The starting design is an antibody Fv modelled against the ATP synthase epsilon chain of an Acidobacteriota bacterium. Residues are numbered sequentially along each chain.

Target: MSTTTLHLEVITPQRTVLSAQVSDLQFPSLTKGYYGILPTHTPLMTPLNDGIIFFSIGNQKKMVTVFGGFAEVGPERVTILAQESETQEQIDFNAAELEYEQALKLLKDSPNEDSVRTAQTLLDRARIRMECSGRTHSR

Starting design: VH: QVQLVQSGAEVAKPGTSVKLSCKASGYTFTDFNMQWVKQRPGQGLEWIGTIHPGEGYIGYAQKFQGKATLTADKSSKTVYMHLSSLASEDSAVYYCARESDVPGDGLAYWGQGTSVTVSS VL: DIVMTQSHLSMSTSLGDPVSITCKASQDIPPLLAWYQQKPGQSPRRLIYSASFRDIGVPDRFTGSGAGTDFTFTISSVQAEDLAVYYCQQLFSIPHTFGGGTKLEIK

In silico complex, binder last:
Amino acid sequence: MSTTTLHLEVITPQRTVLSAQVSDLQFPSLTKGYYGILPTHTPLMTPLNDGIIFFSIGNQKKMVTVFGGFAEVGPERVTILAQESETQEQIDFNAAELEYEQALKLLKDSPNEDSVRTAQTLLDRARIRMECSGRTHSR
Amino acid sequence: QVQLVQSGAEVAKPGTSVKLSCKASGYTFTDFNMQWVKQRPGQGLEWIGTIHPGEGYIGYAQKFQGKATLTADKSSKTVYMHLSSLASEDSAVYYCARESDVPGDGLAYWGQGTSVTVSS
Amino acid sequence: DIVMTQSHLSMSTSLGDPVSITCKASQDIPPLLAWYQQKPGQSPRRLIYSASFRDIGVPDRFTGSGAGTDFTFTISSVQAEDLAVYYCQQLFSIPHTFGGGTKLEIK
Repeated sequence: MSTTTLHLEVITPQRTVLSAQVSDLQFPSLTKGYYGILPTHTPLMTPLNDGIIFFSIGNQKKMVTVFGGFAEVGPERVTILAQESETQEQIDFNAAELEYEQALKLLKDSPNEDSVRTAQTLLDRARIRMECSGRTHSR
Repeated sequence: QVQLVQSGAEVAKPGTSVKLSCKASGYTFTDFNMQWVKQRPGQGLEWIGTIHPGEGYIGYAQKFQGKATLTADKSSKTVYMHLSSLASEDSAVYYCARESDVPGDGLAYWGQGTSVTVSS
Repeated sequence: DIVMTQSHLSMSTSLGDPVSITCKASQDIPPLLAWYQQKPGQSPRRLIYSASFRDIGVPDRFTGSGAGTDFTFTISSVQAEDLAVYYCQQLFSIPHTFGGGTKLEIK
């Protein structure tokens, strides 16, 4: 099947984070890990795990975060609804790095399973933001 | 604490089958993929397949299609792998491993492994 | 299927020396790559996820790097307890293939 591009929108309650014609779209599905989307894909609605959506605009590889998200896949478009989302360019790497270090400390100091789970979520989201920024962290 | 406890070692004759189990505890069983990995003596790790007990999704590496069958029992929080038509190349240690909280981060928790020996 | 290649089946090094283990993907992948350590007689243990992030409790001497097709796992100062086989795994597409493993020997 010959495919070129589809329309990707990523929307939060506050704003449209991204609206573009894209190719090579991959998102973190709840059950299958990363799930590749081609133009004319069979309609699909699925919740997303927290993670990074990978795509291309022309020859340029791009990333956008999705936290608390859901995908609606149609034949010519994909709509991502997320509680929080940032493009690669929107991420403040230094802030995300600080959040990561704070979450590590919180995880080590957590007294029970509920606070461990909360700290793990914070850690994962901070790490995802750091990776999406395209900058390297080795801590 | 997440724990994966696998069934005991198996010795089987060629052409027979065996069913291995992996009992999970310490997390919501239906929320995460459980994956299976093969390791022949002195050799590397091979990815077999994945099962999502909640949604029922099952995926296999092509090499194991028809050889391995994954099932899950929600009430006992146990994943099973059935190996059919056993041959000498099926002698290996088989691991179950739970997927990380974030997809793409790999296998965070591993069972202790079950040894299968196919002897003529 | 994405083939993950670890070009060295074994490497020998001295205590305190650095060592680097490589893993090459048969195509470009996002940094959805993990590194595992398997000590003799034990189950694998994840050390690195997302190519460069250490798992909780993993010593600072273990690092991961790389992008595209070329990924590297480095031990900055090898310790006696690092005797193990090290595997990479790509998590981008099913099947989630492993590299062939690199055995680290300490002399």

Heavy CDR-H1 and CDR-H2 sit over the target loop at T31 and K32. Light CDR-L1 lies across the strands bearing target Y34, F54 and K61, while CDR-H3 and CDR-L2 meet the helical surface around target D124, R127 and E131. All structures and binding outcomes here are computed, not measured.

## Design 1: heavy Y57L

The heavy Y57L variant's predicted affinity stays about level with the baseline. Tyrosine rests against target K32, whereas leucine leans on T31, so the ring seems dispensable at this loop. The baseline keeps Y57.

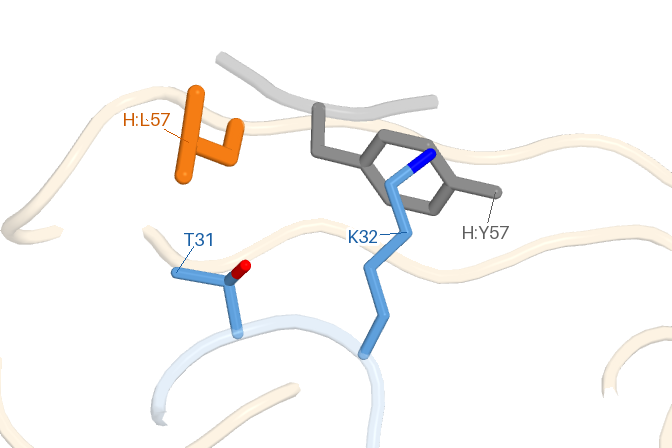
Heavy Y57L beside target T31 and K32, with the old side chain gray, the new one orange and target residues blue. Each close-up shows one of several predicted models, with close polar atoms joined by dashes; the text goes by what most predictions agree on, which may be fewer bonds.

## Design 2: heavy E55N

Applied to this binder, heavy E55N is predicted to be highly detrimental. Glutamate lies against target T31, and the shorter, neutral asparagine yields no reliable pose. That modest contact does not explain so large a loss, and E55 stays.

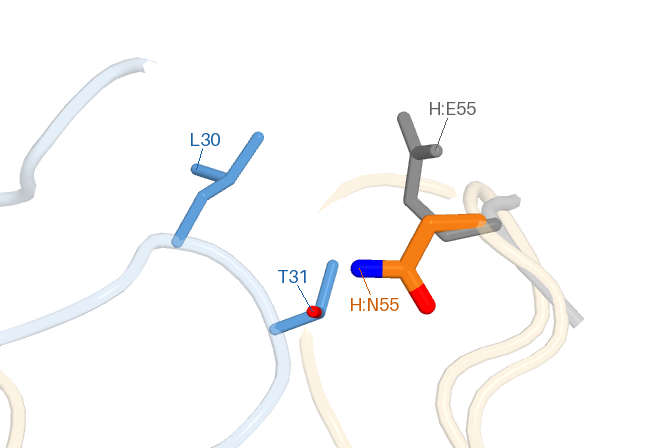
Heavy E55N, overlaid on the baseline's pose, with target L30 and T31.

## Design 3: light Y49D

Per the model, light Y49D probably lowers affinity. This framework tyrosine packs against target R127. Aspartate hardly reaches the arginine, and light S50 loses its hydrogen bond to it. A broad ring apparently serves better here than a short opposite charge, so Y49 stays.

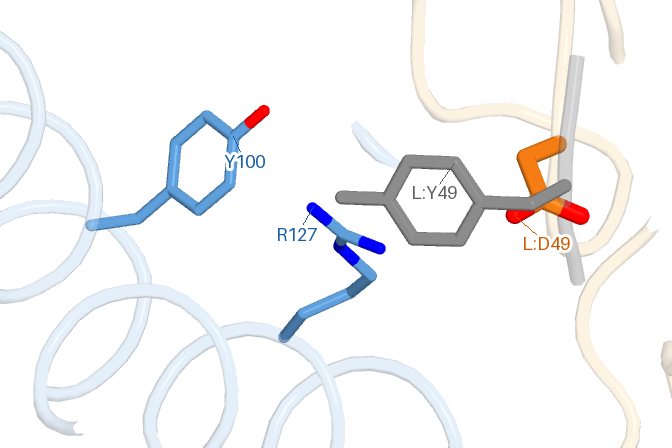
Light Y49D with target Y100 and R127.

## Design 4: light F53E

The light F53E variant's predicted affinity sinks far below the baseline. Phenylalanine nestles among target Y100, R127, M130 and H137, while the glutamate variant cannot be placed with confidence. Losing the ring's broad nonpolar surface is the likely cost. F53 remains.

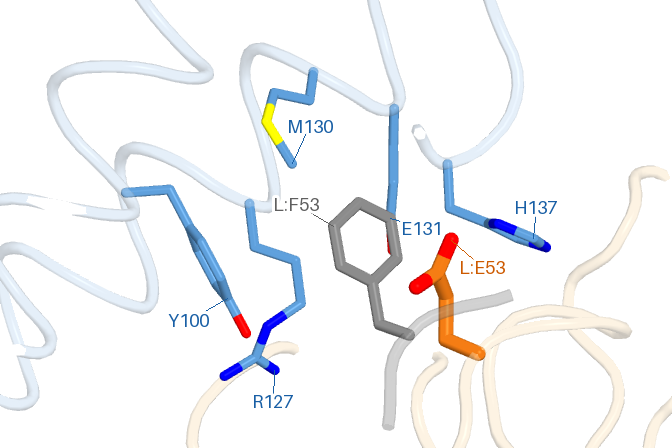
Light F53E with target Y100, R127, M130, E131 and H137.

## Design 5: heavy P103S, heavy D105S, light P30F

Together, heavy P103S, heavy D105S and light P30F are predicted to hurt binding. Heavy S103 only grazes target N49, where proline packed, and heavy S105 trades a salt bridge with target R127 for a hydrogen bond. Light F30 keeps target F54 and adds K61. The weaker CDR-H3 contacts may outweigh that gain, but the effects cannot be separated. None is kept.

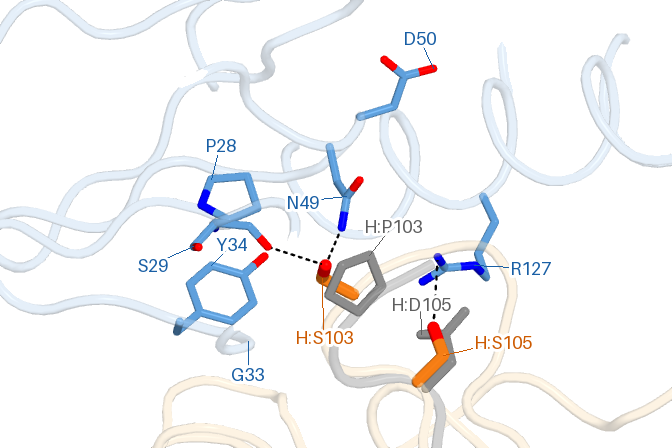
Heavy P103S and D105S with target P28, S29, G33, Y34, N49, D50 and R127.

## Design 6: heavy V102P

Heavy V102P probably lowers affinity sharply, according to the model. Valine sits against target D124 and I128, and proline leaves no dependable pose. Its ring may force CDR-H3 out of the shape that reaches this helix. V102 stays.

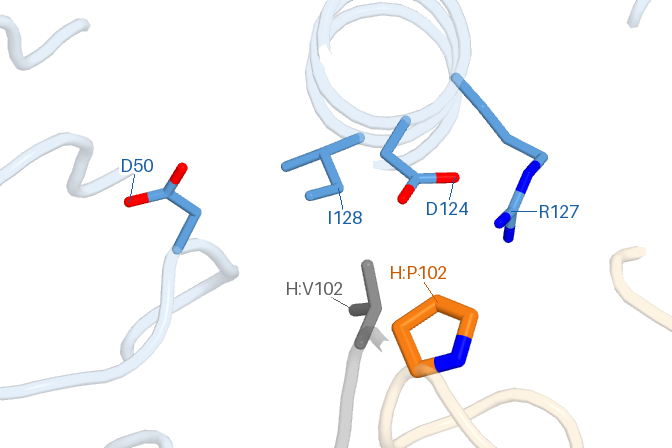
Heavy V102P with target D50, D124, R127 and I128.

## Design 7: light S50N

Predicted affinity for light S50N falls far below the baseline. Serine hydrogen-bonds to target R127 and E131. Asparagine is also polar, yet no trustworthy pose emerges, which suggests that space is tight. S50 is retained.

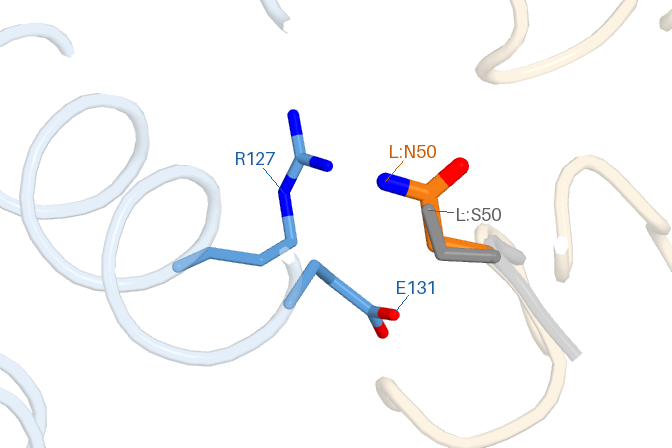
Light S50N with target R127 and E131.

## Design 8: light P31F

Light P31F is predicted to be highly beneficial. Proline packs only against target E131, while phenylalanine keeps that contact and reaches target I52, F54 and M63. The ring appears to cover a hydrophobic patch on the strands that proline is too small to fill. Light L32 also picks up target F54. This becomes the baseline.

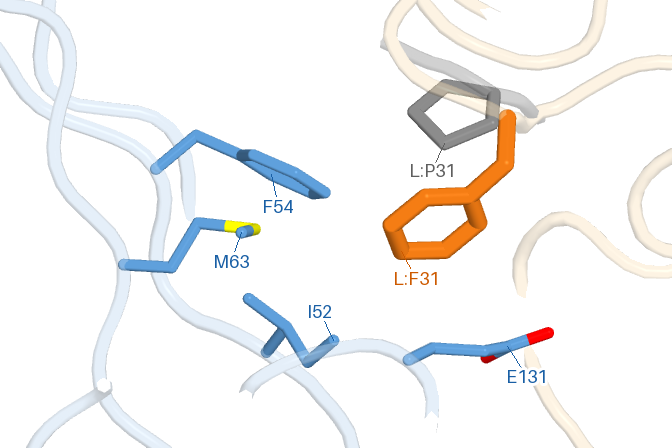
Light P31F with target I52, F54, M63 and E131.

## Design 9: light F53K

Per the model, light F53K probably lowers affinity by a wide margin. The ring's packing against target Y100, R127, E131 and H137 gives way to a faint brush with E131. Since both charges fare badly here, nonpolar bulk looks like the requirement. F53 stays.

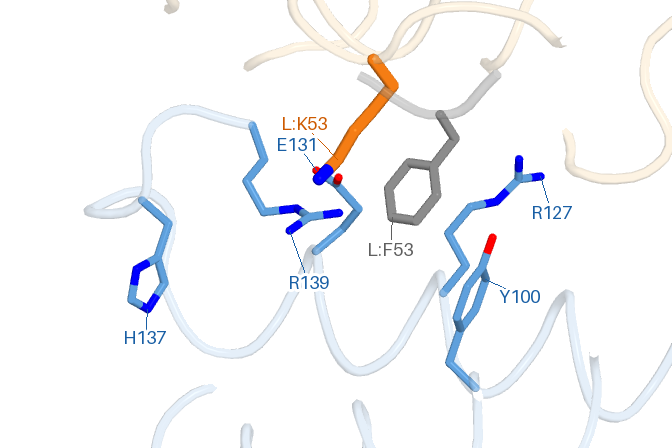
Light F53K with target Y100, R127, E131, H137 and R139.

## Design 10: light S52Q, L91F, F92I

With light S52Q, L91F and F92I, predicted affinity rises above the baseline. Light S52 has no lasting contact, whereas the longer glutamine reaches target T136 and H137 and hydrogen-bonds to the H137 backbone. Light 91 only skims target Y34 either way. Light I92 keeps target Q26 and exchanges F54 for Y34. The new hydrogen bond may help, but no mutation is isolated, and all three enter the baseline.

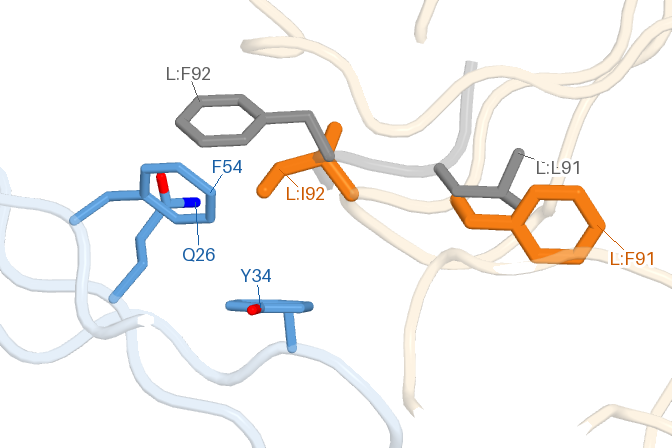
Light F92I and L91F with target Q26, Y34 and F54.

## Design 11: heavy P103L, light L32F, light Q52Y

Combining heavy P103L, light L32F and light Q52Y is predicted to be very damaging. Heavy L103 keeps proline's partners and adds target G33, and light F32 still meets target Y34 and F54. Light Y52, however, loses hold of target T136 and H137, and light R54 loses a hydrogen bond to the target R139 backbone. Releasing that tail is a plausible but unproven cause. The baseline stands.

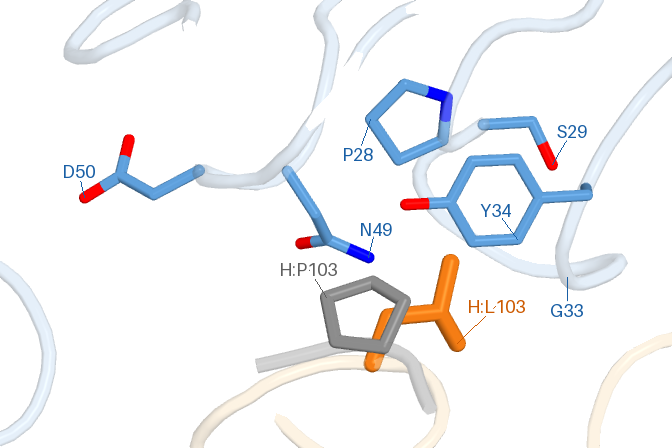
Heavy P103L with target P28, S29, G33, Y34, N49 and D50.

## Design 12: heavy D101R

The model suggests that heavy D101R boosts affinity. Aspartate sits close to target D124, pairing two negative charges. Arginine makes only a glancing contact with target N49, so relief of repulsion is a likelier explanation than a new bond. Heavy E55 also gains target L30. R101 joins the baseline.

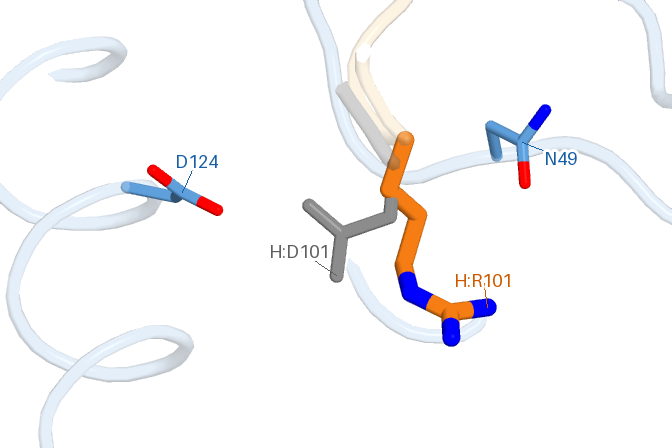
Heavy D101R with target N49 and D124.

## Design 13: heavy D105E, light S50R, light R54E

With heavy D105E, light S50R and light R54E, predicted affinity drops far below the baseline. Heavy E105 preserves the salt bridge to target R127, and light E54 loses the bond to the target R139 backbone. Light R50 turns a hydrogen bond with target E131 into a salt bridge, but brings positive charge close to target R127. That would fit a need for a small residue there, though blame cannot be assigned. All three are dropped.

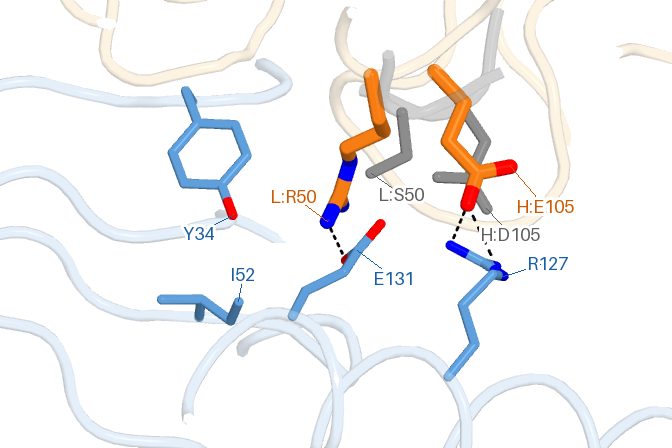
Light S50R and heavy D105E with target Y34, I52, R127 and E131.

## Design 14: heavy N33E

Heavy N33E is predicted to be detrimental to binding. Asparagine hydrogen-bonds to the target T31 backbone. Glutamate, which has no side-chain donor, loses this bond, and heavy H52 slips off T31 too. A new salt bridge from heavy R101 to target D124 apparently does not compensate. N33 stays.

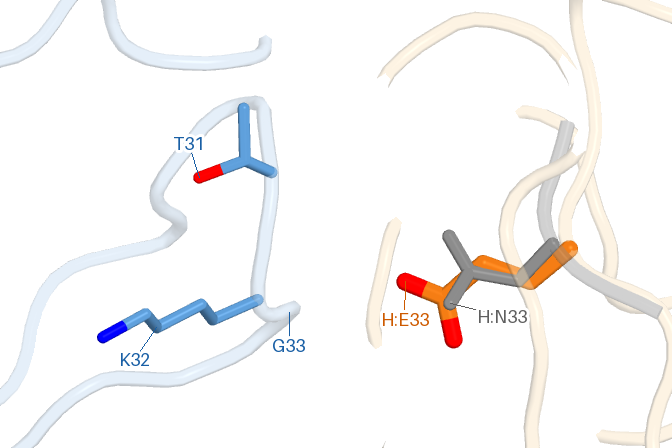
Heavy N33E with target T31, K32 and G33.

## Design 15: heavy D105P

In the model, heavy D105P probably lowers affinity greatly. Proline touches target Y34 but gives up the salt bridge to target R127. Heavy V102 also loses target I128 and heavy P103 loses target P28, hinting at a distorted loop. D105 stays despite its nearness to target D124.

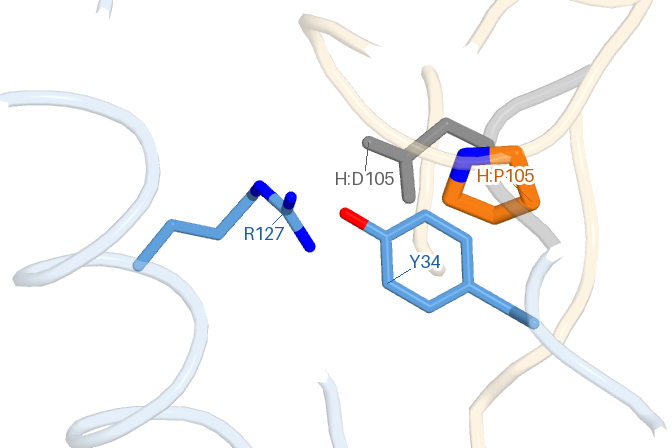
Heavy D105P with target Y34 and R127.

## Design 16: light F31L, L32E, F53Y

Light F31L, L32E and F53Y together put predicted affinity far below the baseline, with no credible pose. They remove the ring over target I52, F54 and M63, put charge where leucine meets target Y34 and F54, and add a hydroxyl to the ring beside target Y100. Any could contribute, and none is kept.

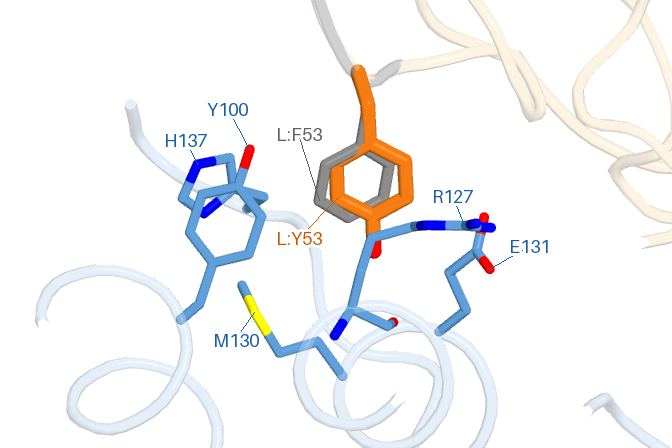
Light F53Y, overlaid on the baseline's pose, with target Y100, R127, M130, E131 and H137.

## The resulting binder

The best overall is design 12, carrying heavy D101R and light P31F, S52Q, L91F and F92I. Its modelled interface is confident, and it is predicted to bind far better than the start.

Final design: VH: QVQLVQSGAEVAKPGTSVKLSCKASGYTFTDFNMQWVKQRPGQGLEWIGTIHPGEGYIGYAQKFQGKATLTADKSSKTVYMHLSSLASEDSAVYYCARESRVPGDGLAYWGQGTSVTVSS VL: DIVMTQSHLSMSTSLGDPVSITCKASQDIPFLLAWYQQKPGQSPRRLIYSAQFRDIGVPDRFTGSGAGTDFTFTISSVQAEDLAVYYCQQFISIPHTFGGGTKLEIK

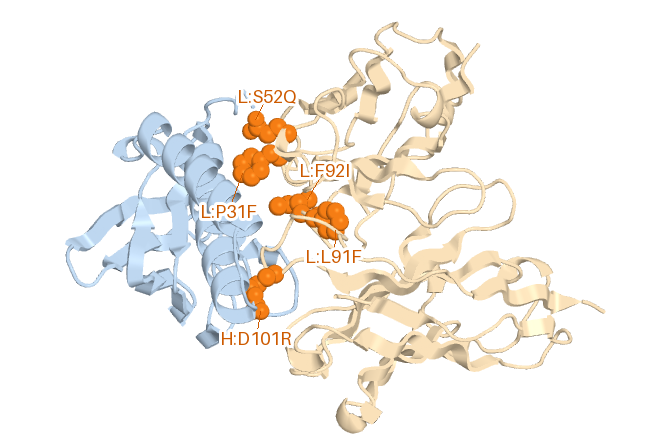
The whole final complex, with the target pale blue, the binder pale orange and side chains that differ from the start as orange spheres.

## What this target wants

The predictions favor phenylalanine at light 31, over target I52, F54 and M63, and at light 53, among target Y100, R127, M130 and H137. Around target R127 and E131, they favor a ring at light 49, a small serine at light 50 and a salt-bridging aspartate at heavy 105.

At the target's T31 loop, they favor hydrogen-bonding heavy N33 and heavy E55, while heavy 57 tolerates leucine. Heavy V102 suits the helix at target I128, and arginine is preferred to aspartate at heavy 101. Backbone bonds from light Q52 and R54 to the target's tail look useful, though neither is tested alone.

The predictions argue against charge at light 53, larger residues at light 50 and proline at heavy 102 or 105.